# Fitting a two-helix minibinder to a CBS-domain protein

A glutamine interrupts a stripe of methionines, isoleucines and other greasy side chains on the target, a putative signal-transduction protein with CBS domains. That polar residue marked the middle of the site for a 67-residue minibinder, which was varied one substitution at a time.

Target sequence: MENTLHAVLKDKGVALYSVDADVPVAEAIKTMADGHVGCVLVMEKGSLRGIFTERDVMIRVVHDGKDPAQTPVSEVMTREVAVVPPTMTVEEAMVVCLERRVRHLPVYDGSDLEGVVSSGDLMRWVIGDQKHMIDDLIQYIYIGR

Starting binder: SLKREAEILLAKPARLLYRAEAIANMENPSEEEGREAMRLLEESYKVQRELDKVAKAYKEEEARKNQ

Folding the sequences together gives this model.
Amino acid sequence: MENTLHAVLKDKGVALYSVDADVPVAEAIKTMADGHVGCVLVMEKGSLRGIFTERDVMIRVVHDGKDPAQTPVSEVMTREVAVVPPTMTVEEAMVVCLERRVRHLPVYDGSDLEGVVSSGDLMRWVIGDQKHMIDDLIQYIYIGR
Amino acid sequence: SLKREAEILLAKPARLLYRAEAIANMENPSEEEGREAMRLLEESYKVQRELDKVAKAYKEEEARKNQ
Repeated sequence: MENTLHAVLKDKGVALYSVDADVPVAEAIKTMADGHVGCVLVMEKGSLRGIFTERDVMIRVVHDGKDPAQTPVSEVMTREVAVVPPTMTVEEAMVVCLERRVRHLPVYDGSDLEGVVSSGDLMRWVIGDQKHMIDDLIQYIYIGR
Repeated sequence: SLKREAEILLAKPARLLYRAEAIANMENPSEEEGREAMRLLEESYKVQRELDKVAKAYKEEEARKNQ
């Protein structure tokens, strides 16, 4: 219950950034920069077609010498996207990130996009939870002595 | 003693979490750094489960002494 992707999104907020598949890379980069996010979702006719990340910018735009003003984001985006339900646990989602080699997980409840959770978001959630458990154990050990 | 055993076990999760947090706050961690962070978090959780057992045993022992 409390260790699900729904809880992570509720705590972190649900600011979603997306662009249409045919927009120039320059527009997708601006959306990422203005939103202070490492990725944007790439949509076409209401359907998720891929994700465009800072890694894509570095490798598929800059390294490959593509013109951001002329290149549609669909040409350089990551097409293999691991979509996950909000009921998935944080631990399961961390495994998905490692096994699928992805850093961002779009979270769908059926057809409803609830948000995007990053591997960093998952790690920080687990770290916070474990810090709470350690603090509780410290109080438990030393109270009543 | 059980209290001392618990105190020794407390130090390890803090160090593991400090290292995992450093990776979590990197802008572009490698895939290997991500795997290391997961390993650190899993190890920390394992130690905390062990610590929970020792802490409970300590408190049960303490309660018996105070009867």

Every structure here was computed, and every gain, loss or tie is likewise an estimate rather than a measurement.

In the starting model, the glutamine, target Gln130, formed hydrogen bonds with binder Ser44 and Gln48. The binder's two helices lay along a mostly helical surface, from target Leu98 and Arg101 at one end to Ile141 and Tyr142 at the other. Each round tested a substitution on the incumbent, the best design so far, and only a predicted improvement was carried forward.

## Round 1: Ala24 to Met

The predicted verdict on Ala24 to Met was sharply reduced binding. Late in the first helix, the alanine had rested against target Met123, with a backbone hydrogen bond to target Arg124. The variant could not be placed reliably on the target. Most likely, methionine needed more room than this spot offered.

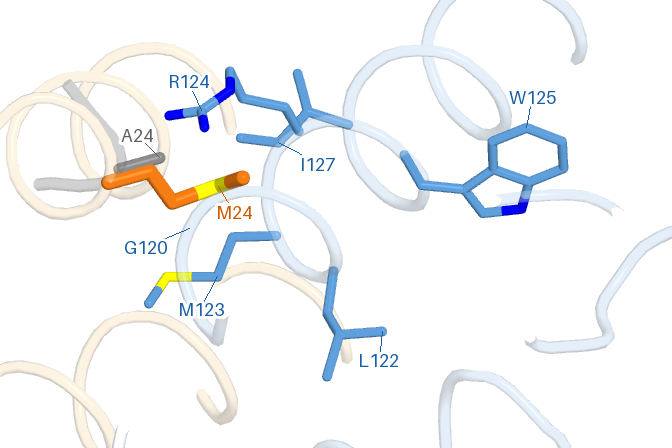
Ala24 to Met, with the variant overlaid on the earlier pose, the old side chain in gray, the new in orange, and target residues including Met123, Arg124 and Ile127 in blue. Each close-up shows one of several predicted models, with close polar atoms joined by dashes; only those that persist from model to model count as bonds in the text.

## Round 2: Pro13 to Leu

In the predictions, changing Pro13 to Leu seemed to help, and the variant became the incumbent. Both residues touched target Ile134. Proline lacks the backbone NH that a helix uses for hydrogen bonding, so leucine may have steadied the first helix while offering more nonpolar surface. Contacts also shifted elsewhere: binder Arg49 gained a salt bridge to target Glu91, while binder Ala24 and Pro29 lost their backbone hydrogen bonds to the target.

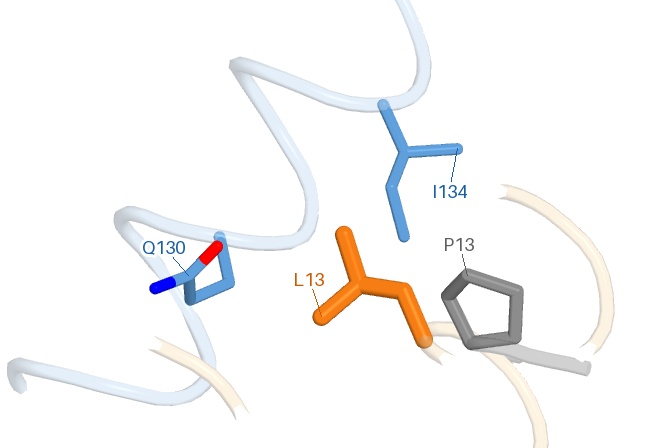
Pro13 to Leu, beside target Gln130 and Ile134.

## Round 3: Tyr45 to Phe

Set against the incumbent, the computed affinity of the Tyr45 to Phe variant came out even. This second-helix ring kept its contacts with target Glu91 and Val126 and added Met94. The tyrosine hydroxyl apparently contributed little.

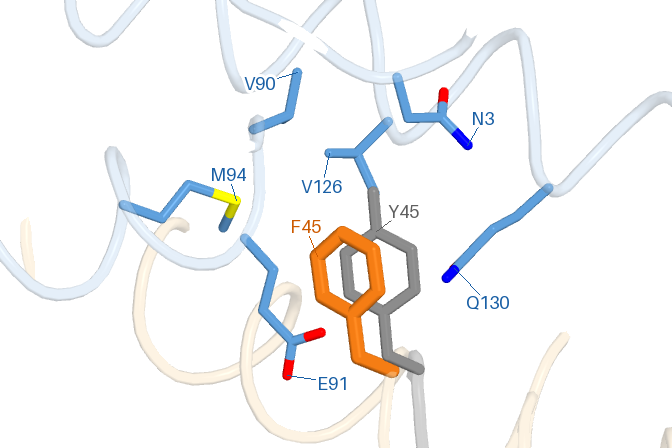
Tyr45 to Phe, among target residues including Glu91, Met94 and Val126.

## Round 4: Ala55 to Val

As for Ala55 to Val, the binder was predicted to bind about as well as before. Either side chain, far along the second helix, met target Leu137. Valine's extra bulk found no new partner, and a few contacts elsewhere dropped away without evident cost.

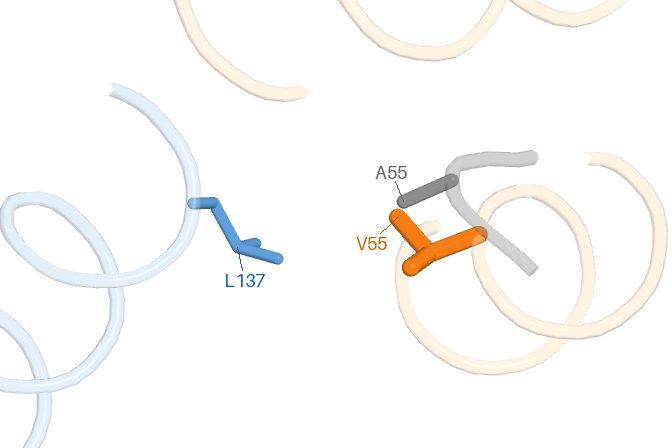
Ala55 to Val, next to target Leu137.

## Round 5: Leu41 to Tyr

For Leu41 to Tyr, the verdict was a large drop in predicted binding. From the second helix, leucine had nestled among target Met123, Val126 and Ile127. With tyrosine, no trustworthy bound arrangement emerged. A long, rigid ring with a polar tip was probably a poor match for this hydrophobic cluster.

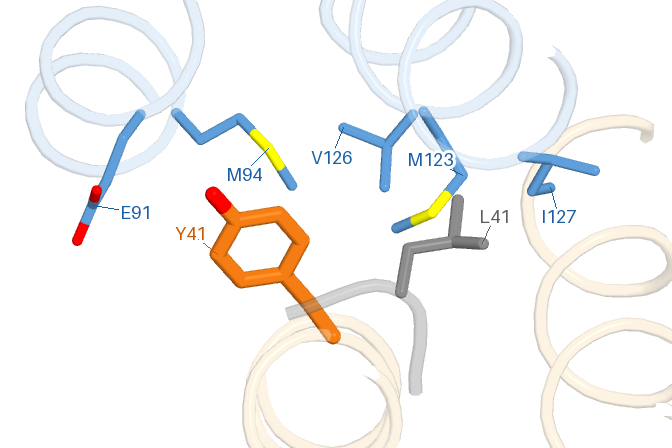
Leu41 to Tyr, with target residues including Met123, Val126 and Ile127.

## Round 6: Pro29 to Val

The Pro29 to Val change seemed to do nothing to modelled binding. In the loop between the binder's helices, proline only grazed target Arg103, and valine only grazed target Arg55. With so little contact, there was presumably little to gain or lose.

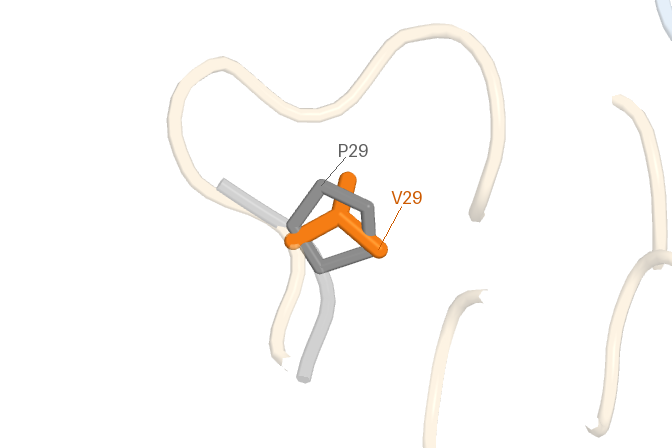
Pro29 to Val, with no target residue near enough to draw.

## Round 7: Glu31 to Asp

The predicted affinity of the Glu31 to Asp variant was level with the incumbent's. At the start of the second helix, glutamate had formed a salt bridge with target Arg101, whereas the shorter aspartate paired with target Arg55. Trading one arginine for another looked like an even exchange.

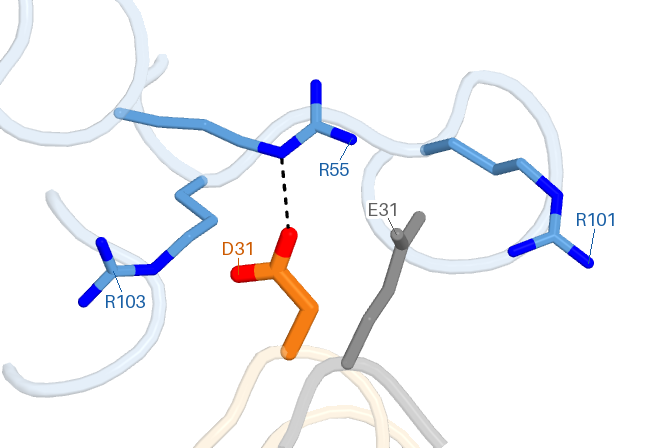
Glu31 to Asp, near target Arg55, Arg101 and Arg103.

## Round 8: Glu7 to Leu

With Glu7 to Leu, the binder ended up with much the same expected affinity. Early in the first helix, glutamate had leaned on target Tyr142 and hydrogen-bonded to it. Leucine gave up that bond but touched both Tyr142 and the target's Ile141, so added nonpolar contact may have offset the loss.

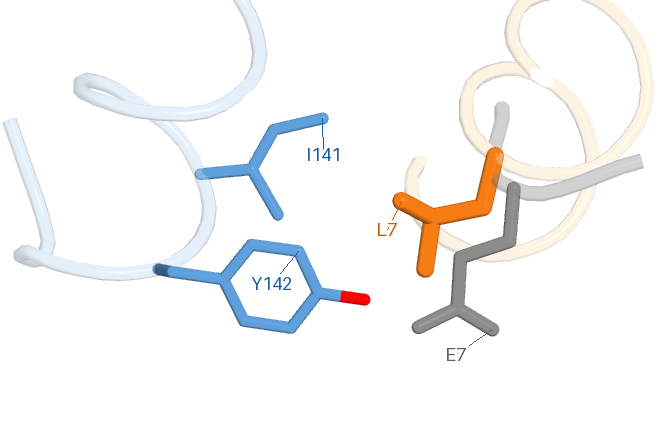
Glu7 to Leu, alongside target Ile141 and Tyr142.

## Round 9: Leu51 to Pro

The computed verdict on Leu51 to Pro was reduced binding. Leucine had lain against target Leu137, while proline held no consistent contact. On the neighbouring helix, binder Glu7 also lost its hold on target Tyr142. Besides removing a hydrophobic contact, proline may have distorted the second helix and shifted this end of the binder.

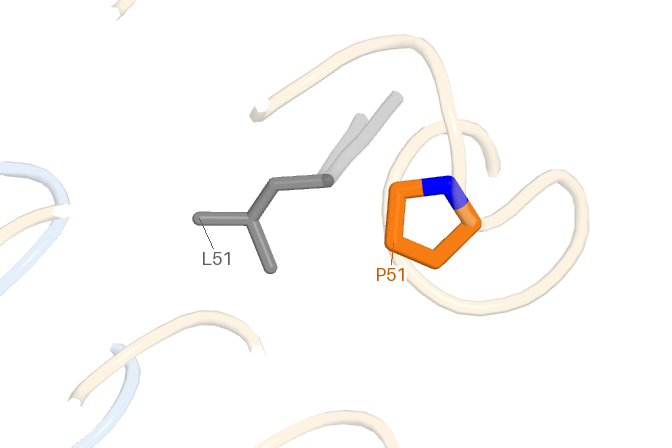
Leu51 to Pro, with the old binder overlaid on the new pose and no target residue close enough to show.

## Round 10: Glu42 to Leu

Swapping Glu42 to Leu appeared to help predicted binding, and this variant took over as incumbent. The second-helix glutamate had merely brushed target Met94, Val95 and Leu98. Leucine settled onto Met94 and Val95, and binder Leu41 and Tyr45 now reached that methionine too. Covering a greasy patch with a matching side chain probably explained the gain, which came despite a lost salt bridge between binder Glu31 and target Arg101.

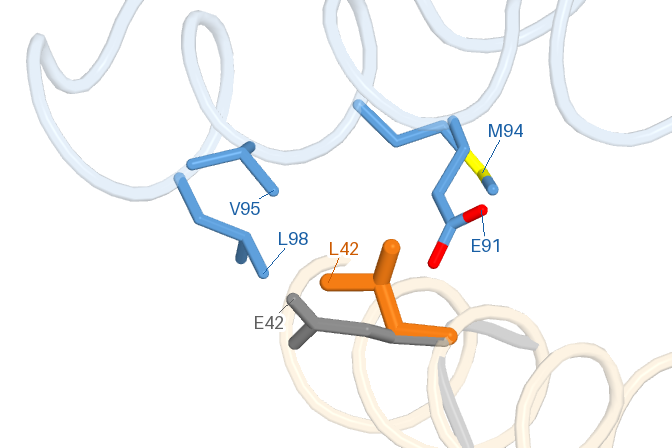
Glu42 to Leu, facing target Glu91, Met94, Val95 and Leu98.

## Round 11: Glu21 to Gln

In computed affinity, the Glu21 to Gln variant tied with the new incumbent. This first-helix position stayed against target Ile127, and its salt bridge to target Lys131 became a hydrogen bond. A neutral polar partner seemed to serve the lysine about as well as a charged one.

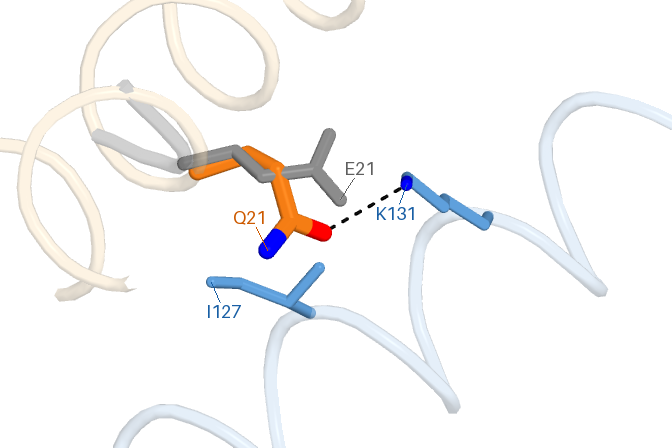
Glu21 to Gln, beside target Ile127 and Lys131.

## Round 12: Gly34 to Lys

As for Gly34 to Lys, modelled binding ended up about where it had been. Both residues, early in the second helix, made only glancing contact with target Met123. The flexible lysine may simply have turned toward solvent.

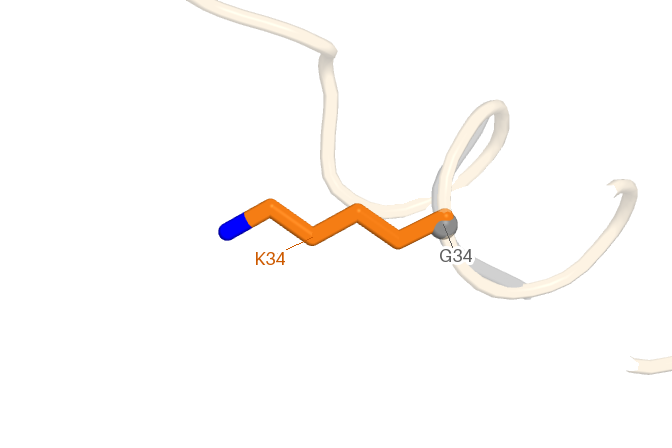
Gly34 to Lys, with no target residue within drawing range.

## Round 13: Glu21 to Trp

The verdict on Glu21 to Trp was weaker predicted binding. Tryptophan preserved the contact with target Ile127 but lost the link to Lys131, and new contacts elsewhere did not make up the difference. Since glutamine had kept a bond to that lysine and held level, the missing polar interaction was a plausible cause, though the ring's bulk could also have mattered.

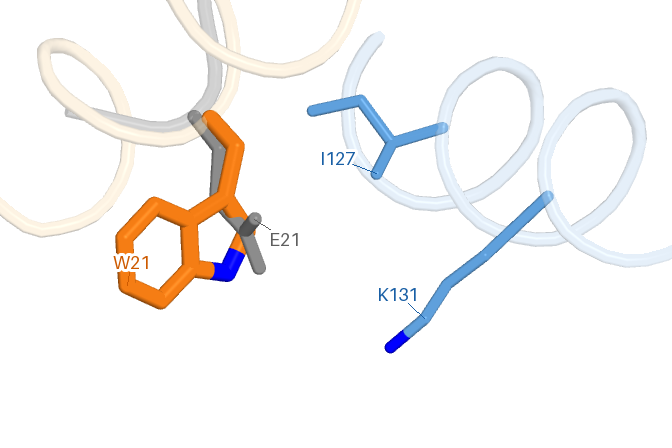
Glu21 to Trp, beside target Ile127 and Lys131.

## Round 14: Tyr45 to Glu

The Tyr45 to Glu substitution seemed to make no difference to computed binding. Tyrosine had touched target Glu91, Met94 and Val126. Glutamate retained only Glu91, bringing like charges together. The local contacts did not explain the tie, although new packing by binder Leu17 and Ala55 may have compensated.

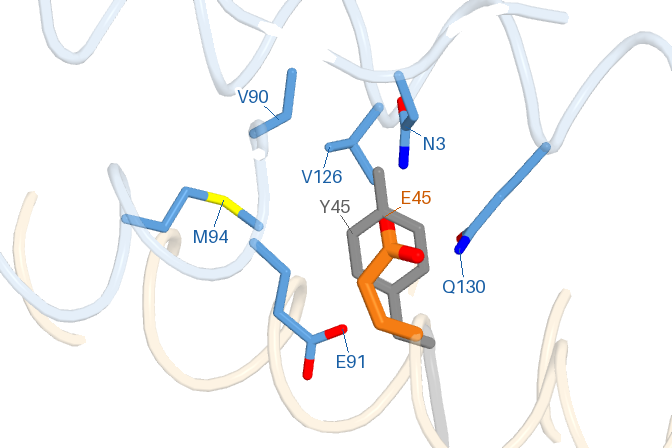
Tyr45 to Glu, among target residues including Glu91, Met94 and Val126.

## Round 15: Ala20 to Phe

The predicted affinity of the Ala20 to Phe variant came out far behind the incumbent's. Alanine had scarcely reached target Ile127, and phenylalanine pressed against it. Farther along the same helix, however, binder Lys3 and Leu10 lost their packing, and Glu7 lost its hydrogen bond to target Tyr142. The ring may have acted as a wedge, levering the first helix away from the target.

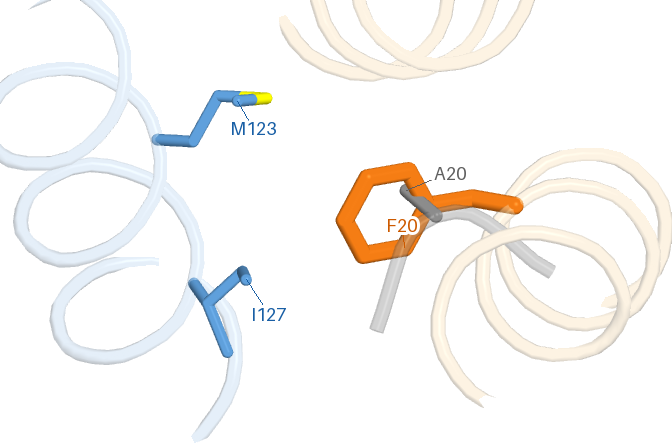
Ala20 to Phe, next to target Met123 and Ile127.

## Round 16: Tyr58 to Phe

After Tyr58 to Phe, the binder was expected to hold on about as well as before. Late in the second helix, tyrosine had only skimmed target Ile141, and phenylalanine found no lasting partner. The hydroxyl appeared dispensable at this edge of the interface.

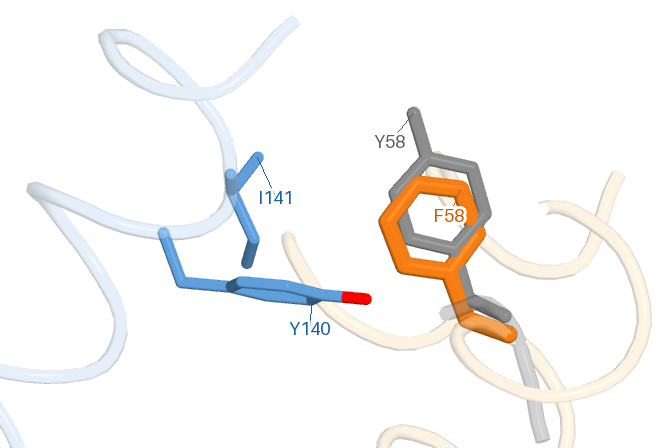
Tyr58 to Phe, near target Tyr140 and Ile141.

## Round 17: Leu42 to Asp

The modelled verdict on Leu42 to Asp was greatly reduced binding. Aspartate surrendered the packing against target Met94 and Val95 and placed a negative charge near target Glu91. Binder Ser44 also lost its hydrogen bond to target Gln130. Both acidic residues seen at position 42 thus trailed leucine, suggesting that this patch prefers a nonpolar partner.

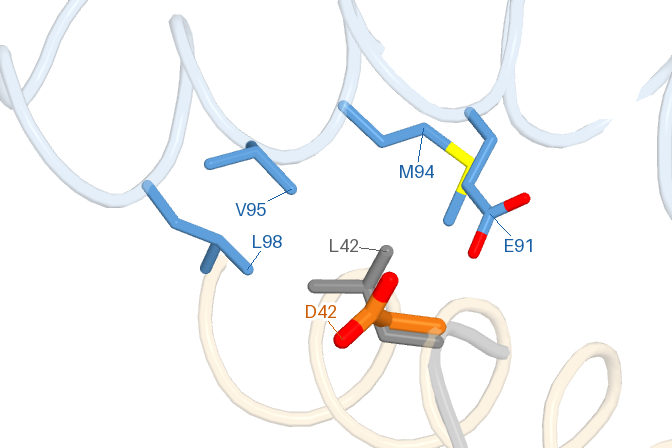
Leu42 to Asp, facing target Glu91, Met94, Val95 and Leu98.

## The final design: Pro13 to Leu and Glu42 to Leu

The best design in the series was the incumbent from round 10, carrying Pro13 to Leu and Glu42 to Leu. Its predicted binding ranked far above that of the start, and its interface was modelled with confidence.

Final binder: SLKREAEILLAKLARLLYRAEAIANMENPSEEEGREAMRLLLESYKVQRELDKVAKAYKEEEARKNQ

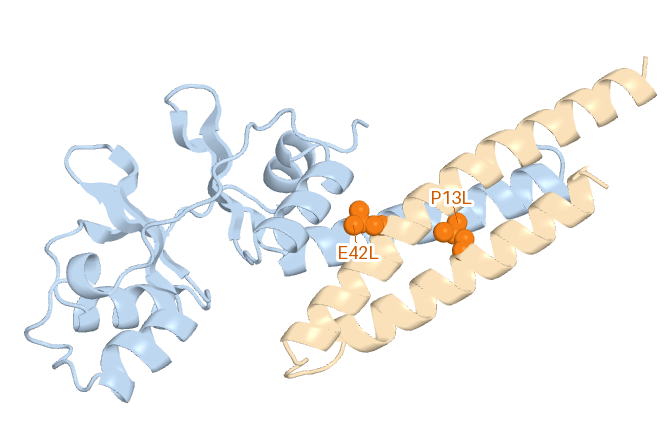
The whole final complex, with the target in pale blue, the binder in pale orange, and the substituted Leu13 and Leu42 side chains as orange spheres.

## What this target wants from a binder

The predictions favor a hydrophobic face on two uninterrupted helices. Leucine suits binder position 41, against target Met94, Met123, Val126 and Ile127. It also suits position 42, against target Met94 and Val95, and positions 13 and 51, against target Ile134 and Leu137 respectively. Binder Leu10, Leu17 and Met38 extend that face, though none was varied.

Polar partners belong where the target offers polar groups. Binder position 21 favors a side chain that can bond to target Lys131, whether glutamate or glutamine. The final model also paired binder Ser44 with target Gln130 and binder Arg49 with target Glu91, but neither pairing was tested directly. Binder positions 7, 29, 31, 34, 45, 55 and 58 tolerated the substitutions tried.

The predictions argue against proline at binder positions 13 and 51, an acid at 42, tyrosine at 41 and tryptophan at 21. They also favor keeping positions 20 and 24 small: beside target Met123 and Ile127, alanine fared far better than the larger hydrophobic residues that replaced it.